# Minibinder design against a polyketide cyclase

The target was a polyketide cyclase from a Verrucomicrobiaceae bacterium.

Target sequence: MPQQDRPDAVIHNSRILSASPDKVFAAFENPDKLATWWGPAGFTNTFGNFEFVPGGNWIFTMHGPNGTDHHNESVFLEIVKDRRIVLEHTVQPWFRLTVALTPDGRGTLLTWNQEFESPEFAAQIREFCGKANEQVLDRLQSLLAGD

Starting binder sequence: SREERRRRREELLRRIEETGDEDLLGAWGWVVNNDVDPDDLIDILFFLLDFVLADEARRRRRRRRRRR

Co-folded model of the target and the binder:
Amino acid sequence: MPQQDRPDAVIHNSRILSASPDKVFAAFENPDKLATWWGPAGFTNTFGNFEFVPGGNWIFTMHGPNGTDHHNESVFLEIVKDRRIVLEHTVQPWFRLTVALTPDGRGTLLTWNQEFESPEFAAQIREFCGKANEQVLDRLQSLLAGD
Amino acid sequence: SREERRRRREELLRRIEETGDEDLLGAWGWVVNNDVDPDDLIDILFFLLDFVLADEARRRRRRRRRRR
């Protein structure tokens, strides 16, 4: 049966980071830092609005390595200092991203749950998106290691 | 703008076909066949294409070829 009913709409990644939760959180909170690691390898960012509070807007352009630009609009839904960030990508493709930071010894377990509007769309891009998210987390990990 | 979107779709398909990546071609087909507003989803396919090409060239294909 090639027709899979309702595959999970969530793409999950996780990473154990040596930095403490407050340092990981600061990498989201600081727009100069966030712009350096947000996106897979070779992608860069130009931020417009960045209001890091619940209900705040995050509007930016992501620049691909071949010159393709992608306009992004998100809103932060929830921010719990050093623990949790929830944002919603409000242009297509719609998704809600939940980042949770759990202390792990002196470091942090970061969990990344990206829920798309369509489980069928998520299934189409699952391997690509999961791999791209790993590159994002690699960049975060490098930044936190004192780059 | 309308003309620009059509040209972007044509460019995308050509570049996807050049990769030989069956999953990426399948994603393109799904987006086009679910034609409620395919241009909103075309940007993510360009993102995935750029990601696939950059990742493969950087890690595996360029190292394996050693052609420079």
């Amino acid at each position: 049966m090639p027709q899979q009913d309702r595959p999970d709409a969530v793409i999950h990644n996780s990473r154990i980071l040596s930095a403490s939760p407050d340092k990981v959180f600061a990498a989201f909170e600081n727009p100069d830092k966030l712009a350096t690691w947000w996106g897979p390898a070779g992608f860069t960012n130009t931020f417009g609005n960045f209001e890091f509070v619940p209900g705040g807007n995050w509007i930016f352009t992501m620049h691909g390595p071949n010159g393709t630009d992608h306009h992004n609009e998100s809103v932060f839904l929830e921010i719990v200092k050093d623990r949790r960030i929830v944002l919603e990508h409000t242009v297509q493709p719609w998704f809600r991203l939940t980042v949770a930071l759990t202390p792990d010894g002196r470091g942090t377990l970061l969990t990344w749950n990206q829920e798309f509007e369509s489980p069928e769309f998520a299934a189409q891009i699952r391997e690509f998106c999961g791999k791209a998210n790993e590159q994002v987390l690699d960049r975060l990990q490098s930044l936190l290691a004192g780059d | 703008s309308r003309e620009e979107r059509r040209r972007r779709r044509e460019e995308l398909l050509r570049r996807i076909e050049e990769t030989g990546d069956e999953d990426l071609l399948g994603a393109w087909g799904w987006v086009v066949n679910n034609d409620v507003d395919p241009d909103d989803l075309i940007d993510i396919l360009f993102f995935l294409l750029d990601f696939v090409l950059a990742d493969e060239a950087r890690r595996r294909r360029r190292r394996r070829r050693r052609r420079r």

All structures and binding effects here were computed rather than measured, and may be mistaken.

## 1. A27F

The substitution A27F, in the binder's second helix, increased predicted affinity over the starting design. Alanine had only grazed target Q124, whereas phenylalanine lay against target F121, Q124 and I125. The ring probably filled space that a methyl group left open. That apparently outweighed the packing lost elsewhere, between binder D40, L41 and L48 and target Q92, P93 and I125, respectively. This variant became the baseline.

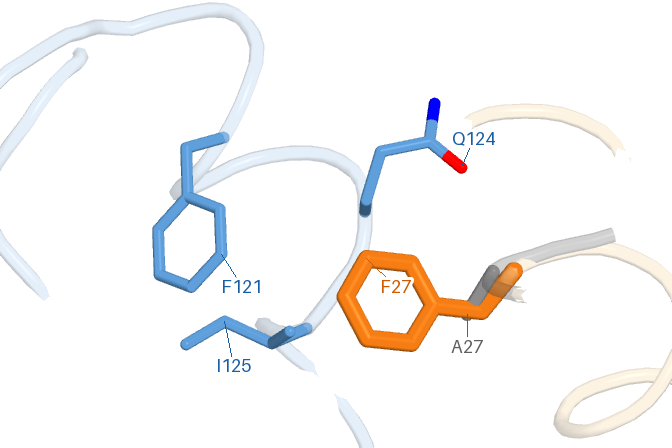
Binder A27F beside target F121, Q124 and I125, with the old side chain in gray, the new one in orange and target residues in blue. Dashes in these pictures mark polar contacts in a single prediction; the text follows the consensus of the predictions, so the two can differ.

## 2. I44F

I44F, in the binder's third helix, was predicted to stabilize the complex. In the baseline, isoleucine rested on target P93 alone; phenylalanine kept that contact and also reached target F121 and I125. Binder F27 met the same two residues, so the rings plausibly covered one hydrophobic patch from neighboring helices. I44F was carried forward.

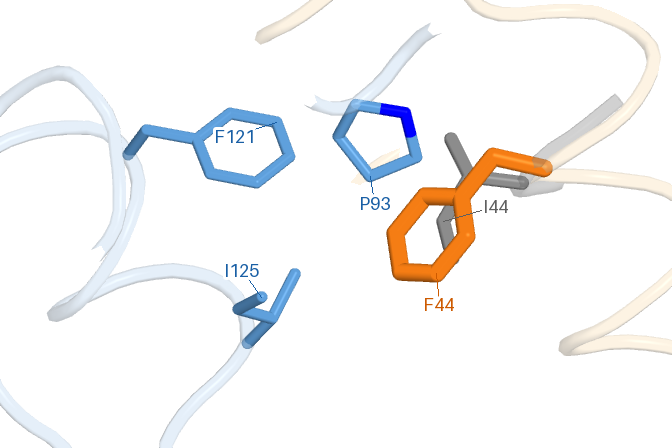
Binder I44F with target P93, F121 and I125.

## 3. D43L and L53Y

Together, D43L and L53Y in the third helix were strongly disfavored by the calculation. Binder D43 had made only marginal contact with target H70, as had binder L53 with target N66. The variant could not be placed reliably on the target, leaving no new contacts to explain the loss, and neither substitution could be blamed individually. Both were discarded.

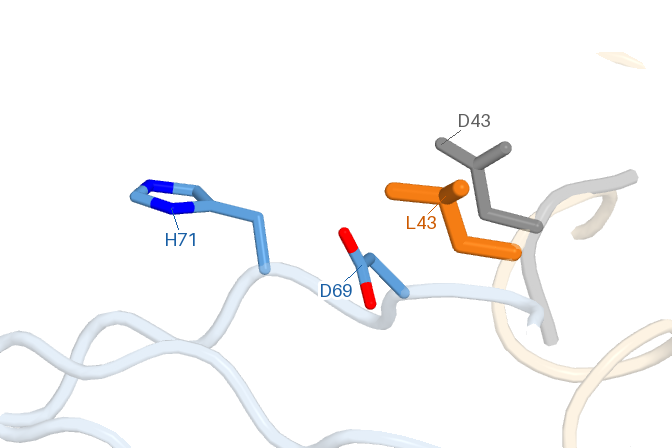
Binder D43L with target D69 and H71.

## 4. D50L

With D50L in the third helix, predicted affinity decreased sharply. The binder's aspartate had sat against target F43 and formed a hydrogen bond with target H70. Leucine is similar in size but has no side-chain group for such a bond, which suggests that this site needed a polar partner. No dependable binding geometry emerged to check that reading. The baseline kept D50.

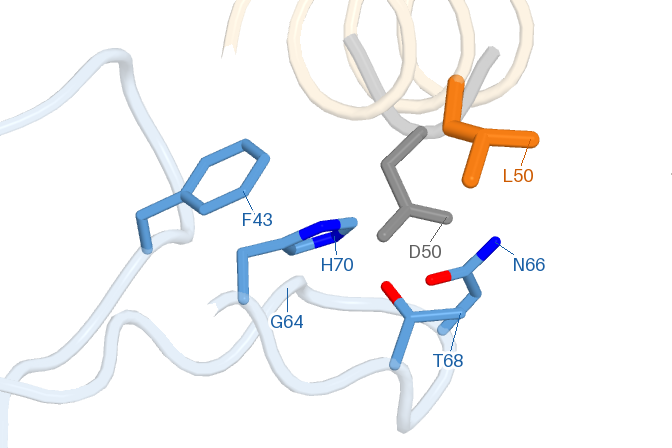
Binder D50L with target F43, G64, N66, T68 and H70.

## 5. W30F

W30F, in the second helix, left predicted affinity about the same. Tryptophan had spanned target E120, F121 and Q124, while the smaller phenylalanine retained F121 and Q124. The contact with E120 therefore seemed dispensable, and a single aromatic ring appeared sufficient. With no clear gain, W30 stayed in the baseline.

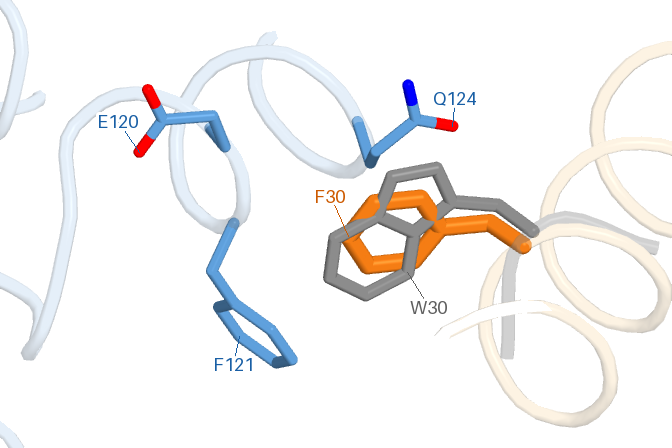
Binder W30F with target E120, F121 and Q124.

## 6. W30L

At the same position, W30L was predicted to destabilize the complex. Leucine held on to target Q124 but lost both E120 and F121. Since phenylalanine had given up E120 without evident cost, losing F121 was the likelier cause: an aromatic side chain could reach that target ring, and the shorter aliphatic one apparently could not. W30L was not adopted.

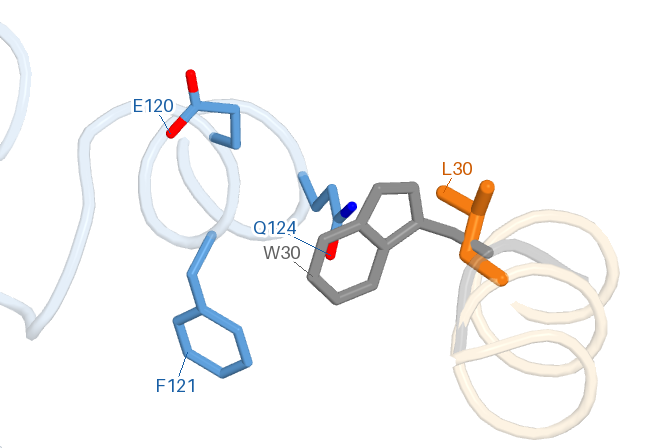
Binder W30L with target E120, F121 and Q124.

## 7. D21Y

The calculation disfavored D21Y, in the loop before the binder's second helix. Aspartate and tyrosine each merely brushed target F128, so placing an aromatic residue near that ring produced no real packing. These contacts did not explain the decline, and the baseline retained D21.

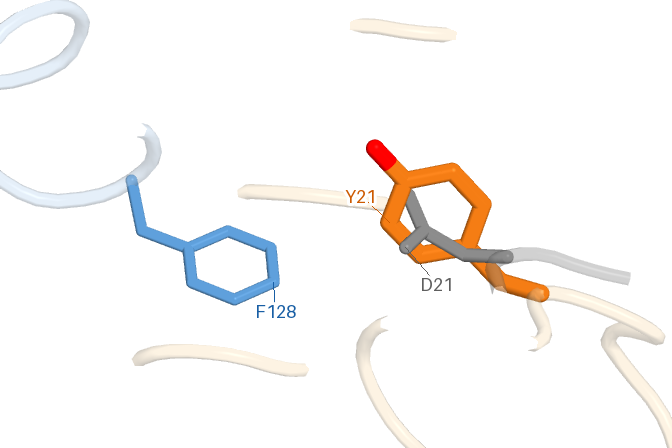
Binder D21Y with target F128.

## 8. G29N and D55E

Combining G29N in the second helix with D55E in the third increased predicted affinity. Binder position 29 had no persistent contact with the target before or after. Binder D55 had only skimmed target K131 and Q135, whereas glutamate, longer by one methylene, formed a hydrogen bond with Q135. Meanwhile, binder R58 lost its packing against target A41.

The added reach was a plausible explanation, but replacing a flexible glycine might also have steadied the second helix. Neither substitution was tried alone, so the gain belonged to the pair, and both entered the baseline.

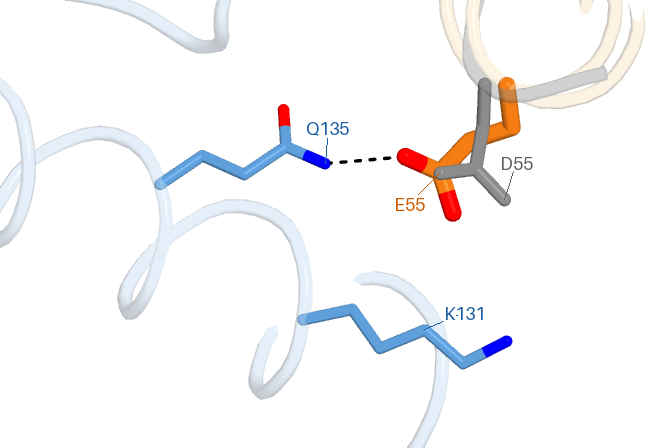
Binder D55E with target K131 and Q135.

## 9. D50A and F51E

D50A and F51E, adjacent in the third helix, were together predicted to destabilize the complex severely. Binder A50 still touched target F43 but lacked the aspartate's hydrogen bond to target H70. Binder F51 had nestled among target P40, F128, K131, A132 and Q135, of which glutamate kept only P40. The hydrogen bond from binder E55 to target Q135 also disappeared.

Putting a charge in place of a well-packed ring was probably costly, although its effect could not be separated from that of D50A. The variant was dropped.

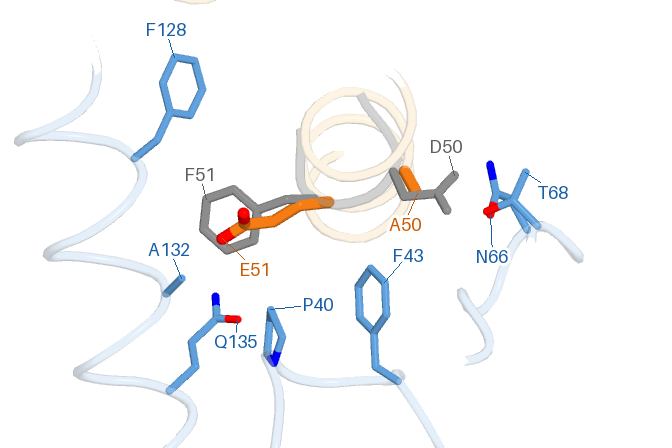
Binder D50A and F51E with target P40, F43, N66, T68, F128, A132 and Q135.

## 10. D40G

The calculation was essentially indifferent to D40G, early in the third helix. In the baseline, binder D40 made only glancing contact with target Q92, and glycine did likewise. The acidic side chain thus seemed to contribute little at this edge of the interface. The baseline was unchanged.

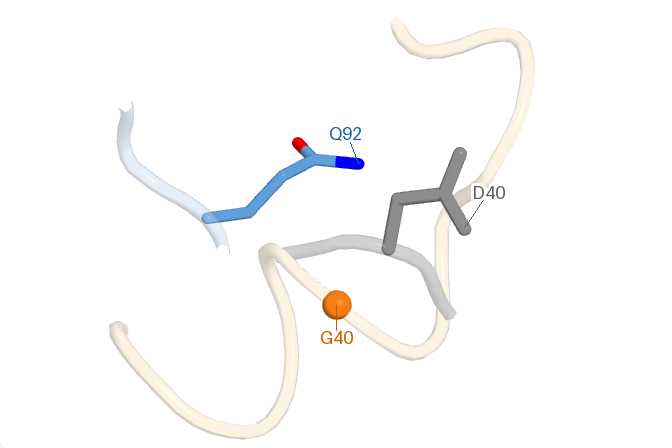
Binder D40G with target Q92.

## 11. F27L

Predicted affinity held roughly steady with F27L in the second helix. Leucine preserved the packing against target Q124 and I125 but lost target F121; elsewhere, binder R58 gained a hydrogen bond to target Q135. Position 27 appeared to need hydrophobic bulk beyond alanine more than a ring as such, though the new bond may have offset a loss. F27 remained in the baseline.

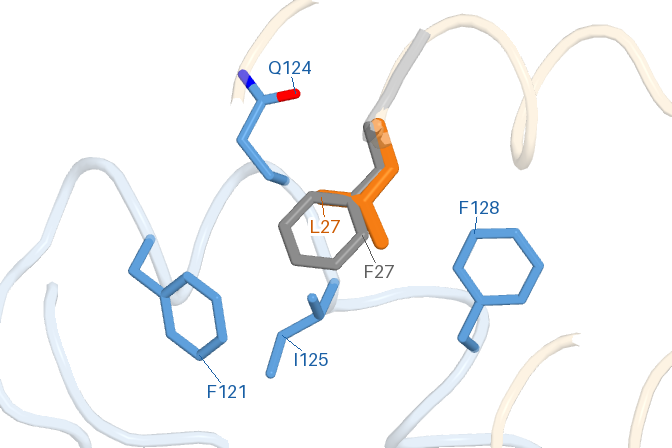
Binder F27L with target F121, Q124, I125 and F128.

## 12. L41I

L41I, in the third helix, was neither clearly favored nor disfavored by the calculation. Leucine had contacted target P93 and F121, and isoleucine kept both while adding target Q92. Either branching pattern seemed to suit this hydrophobic spot, and the extra contact brought no evident benefit. The binder kept L41.

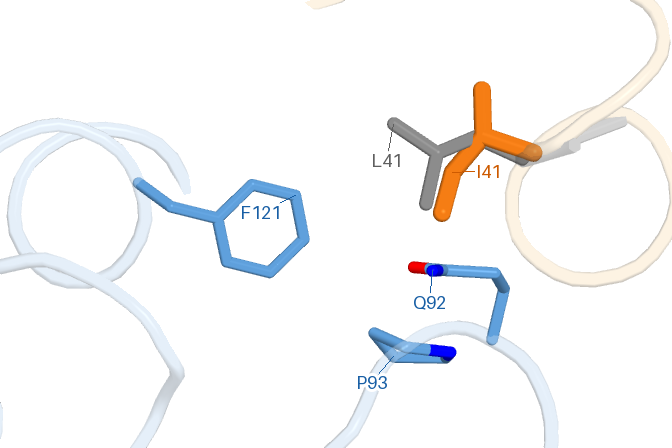
Binder L41I with target Q92, P93 and F121.

## 13. F44H

Introducing F44H in the third helix decreased predicted affinity. Phenylalanine had bridged target P93, F121 and I125, but histidine met only P93, much as the earlier isoleucine had. Its smaller, more polar ring was presumably a poorer match for the nonpolar surface of F121 and I125. F44 was retained.

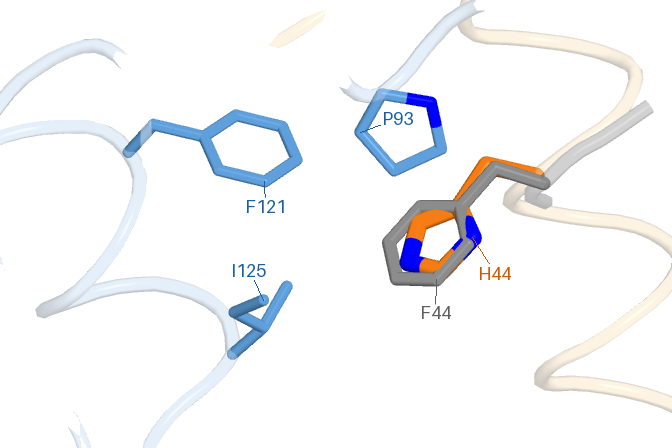
Binder F44H with target P93, F121 and I125.

## 14. F47P

F47P, within the third helix, brought a large decrease in predicted affinity. The binder's phenylalanine had fitted against target P40, F43, M62 and H70, and the proline variant yielded no trustworthy bound arrangement. Proline both removes the ring and lacks the backbone amide hydrogen used in helical bonding, so lost packing, a distorted helix or both could have been responsible. The substitution was rejected.

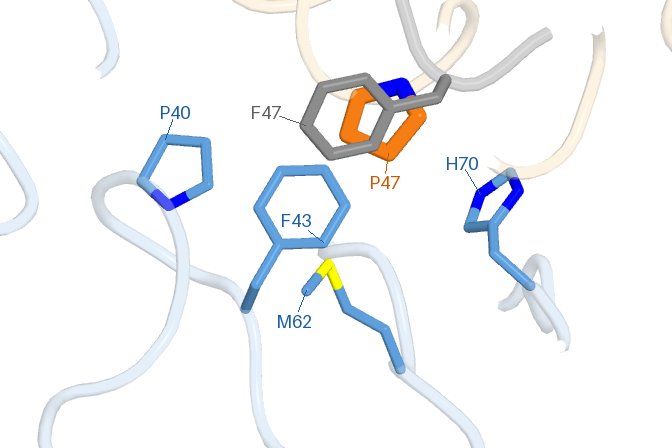
Binder F47P with target P40, F43, M62 and H70.

## 15. R63G

R63G, in the arginine-rich end of the third helix, made no appreciable difference to the predicted stability of the complex. Neither arginine nor glycine engaged the target consistently, as would be expected for a position outside the binding surface. The baseline kept R63.

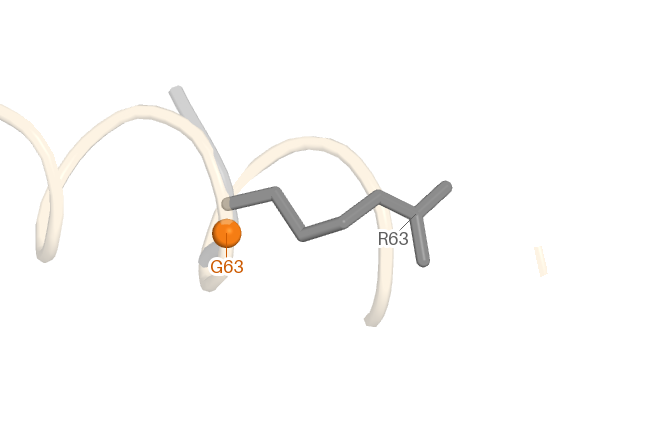
Binder R63G, with no target residue near enough to be drawn.

## 16. F27Y

The calculation strongly disfavored F27Y in the second helix. Tyrosine lay against target F121, Q124 and I125 just as phenylalanine had, so the contacts alone did not account for the result. One possibility was that the added hydroxyl was crowded, or buried without a hydrogen-bonding partner, which would fit the tolerance for nonpolar leucine here. F27Y was not carried forward.

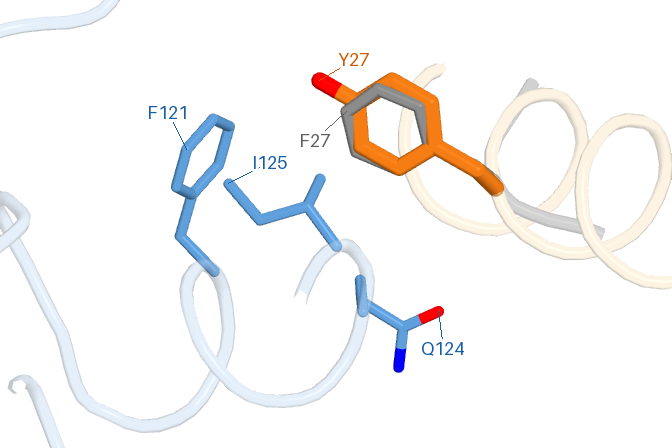
Binder F27Y with target F121, Q124 and I125.

## The resulting design

The best design overall carried A27F, G29N, I44F and D55E. The calculation favored it by a wide margin over the starting binder, and its interface was modelled with confidence.

Final binder sequence: SREERRRRREELLRRIEETGDEDLLGFWNWVVNNDVDPDDLIDFLFFLLDFVLAEEARRRRRRRRRRR

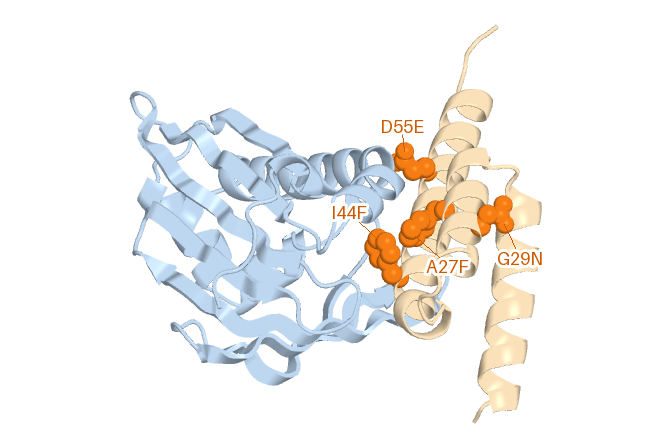
The whole final complex, with the target in pale blue, the binder in pale orange and side chains that differ from the start as orange spheres.

## What this target wants from a binder

The predictions favored hydrophobic coverage of the target surface formed by P93, F121, Q124 and I125. That meant phenylalanine or leucine at binder position 27, tryptophan or phenylalanine at 30, leucine or isoleucine at 41, and phenylalanine at 44. Farther along the third helix, binder F47 covered target P40, F43, M62 and H70, while binder F51 lay between target P40 and the helix bearing F128 and Q135. Both rings looked worth preserving, although each was challenged only by a drastic substitution, and F51 never alone. Binder D23, L24, L48 and V52 also contacted target F128 but were never varied, and D23 remained close to the like charge of target E127.

Among polar contacts, the predictions favored keeping aspartate at binder position 50, hydrogen-bonded to target H70. Glutamate at 55 reached target Q135, with its benefit shown only alongside G29N, and binder R58 formed a hydrogen bond with the backbone of target A41. Binder positions 40 and 63 each tolerated glycine.

The calculation argued against tyrosine at binder positions 21 and 27, alanine at 27, leucine at 30 or 50, histidine at 44 and proline at 47, as well as the pairs D43L with L53Y and D50A with F51E. Overall, it favored nonpolar side chains large enough to reach the patch around target F121 and I125, with the hydrogen bonds to target H70 and Q135 intact.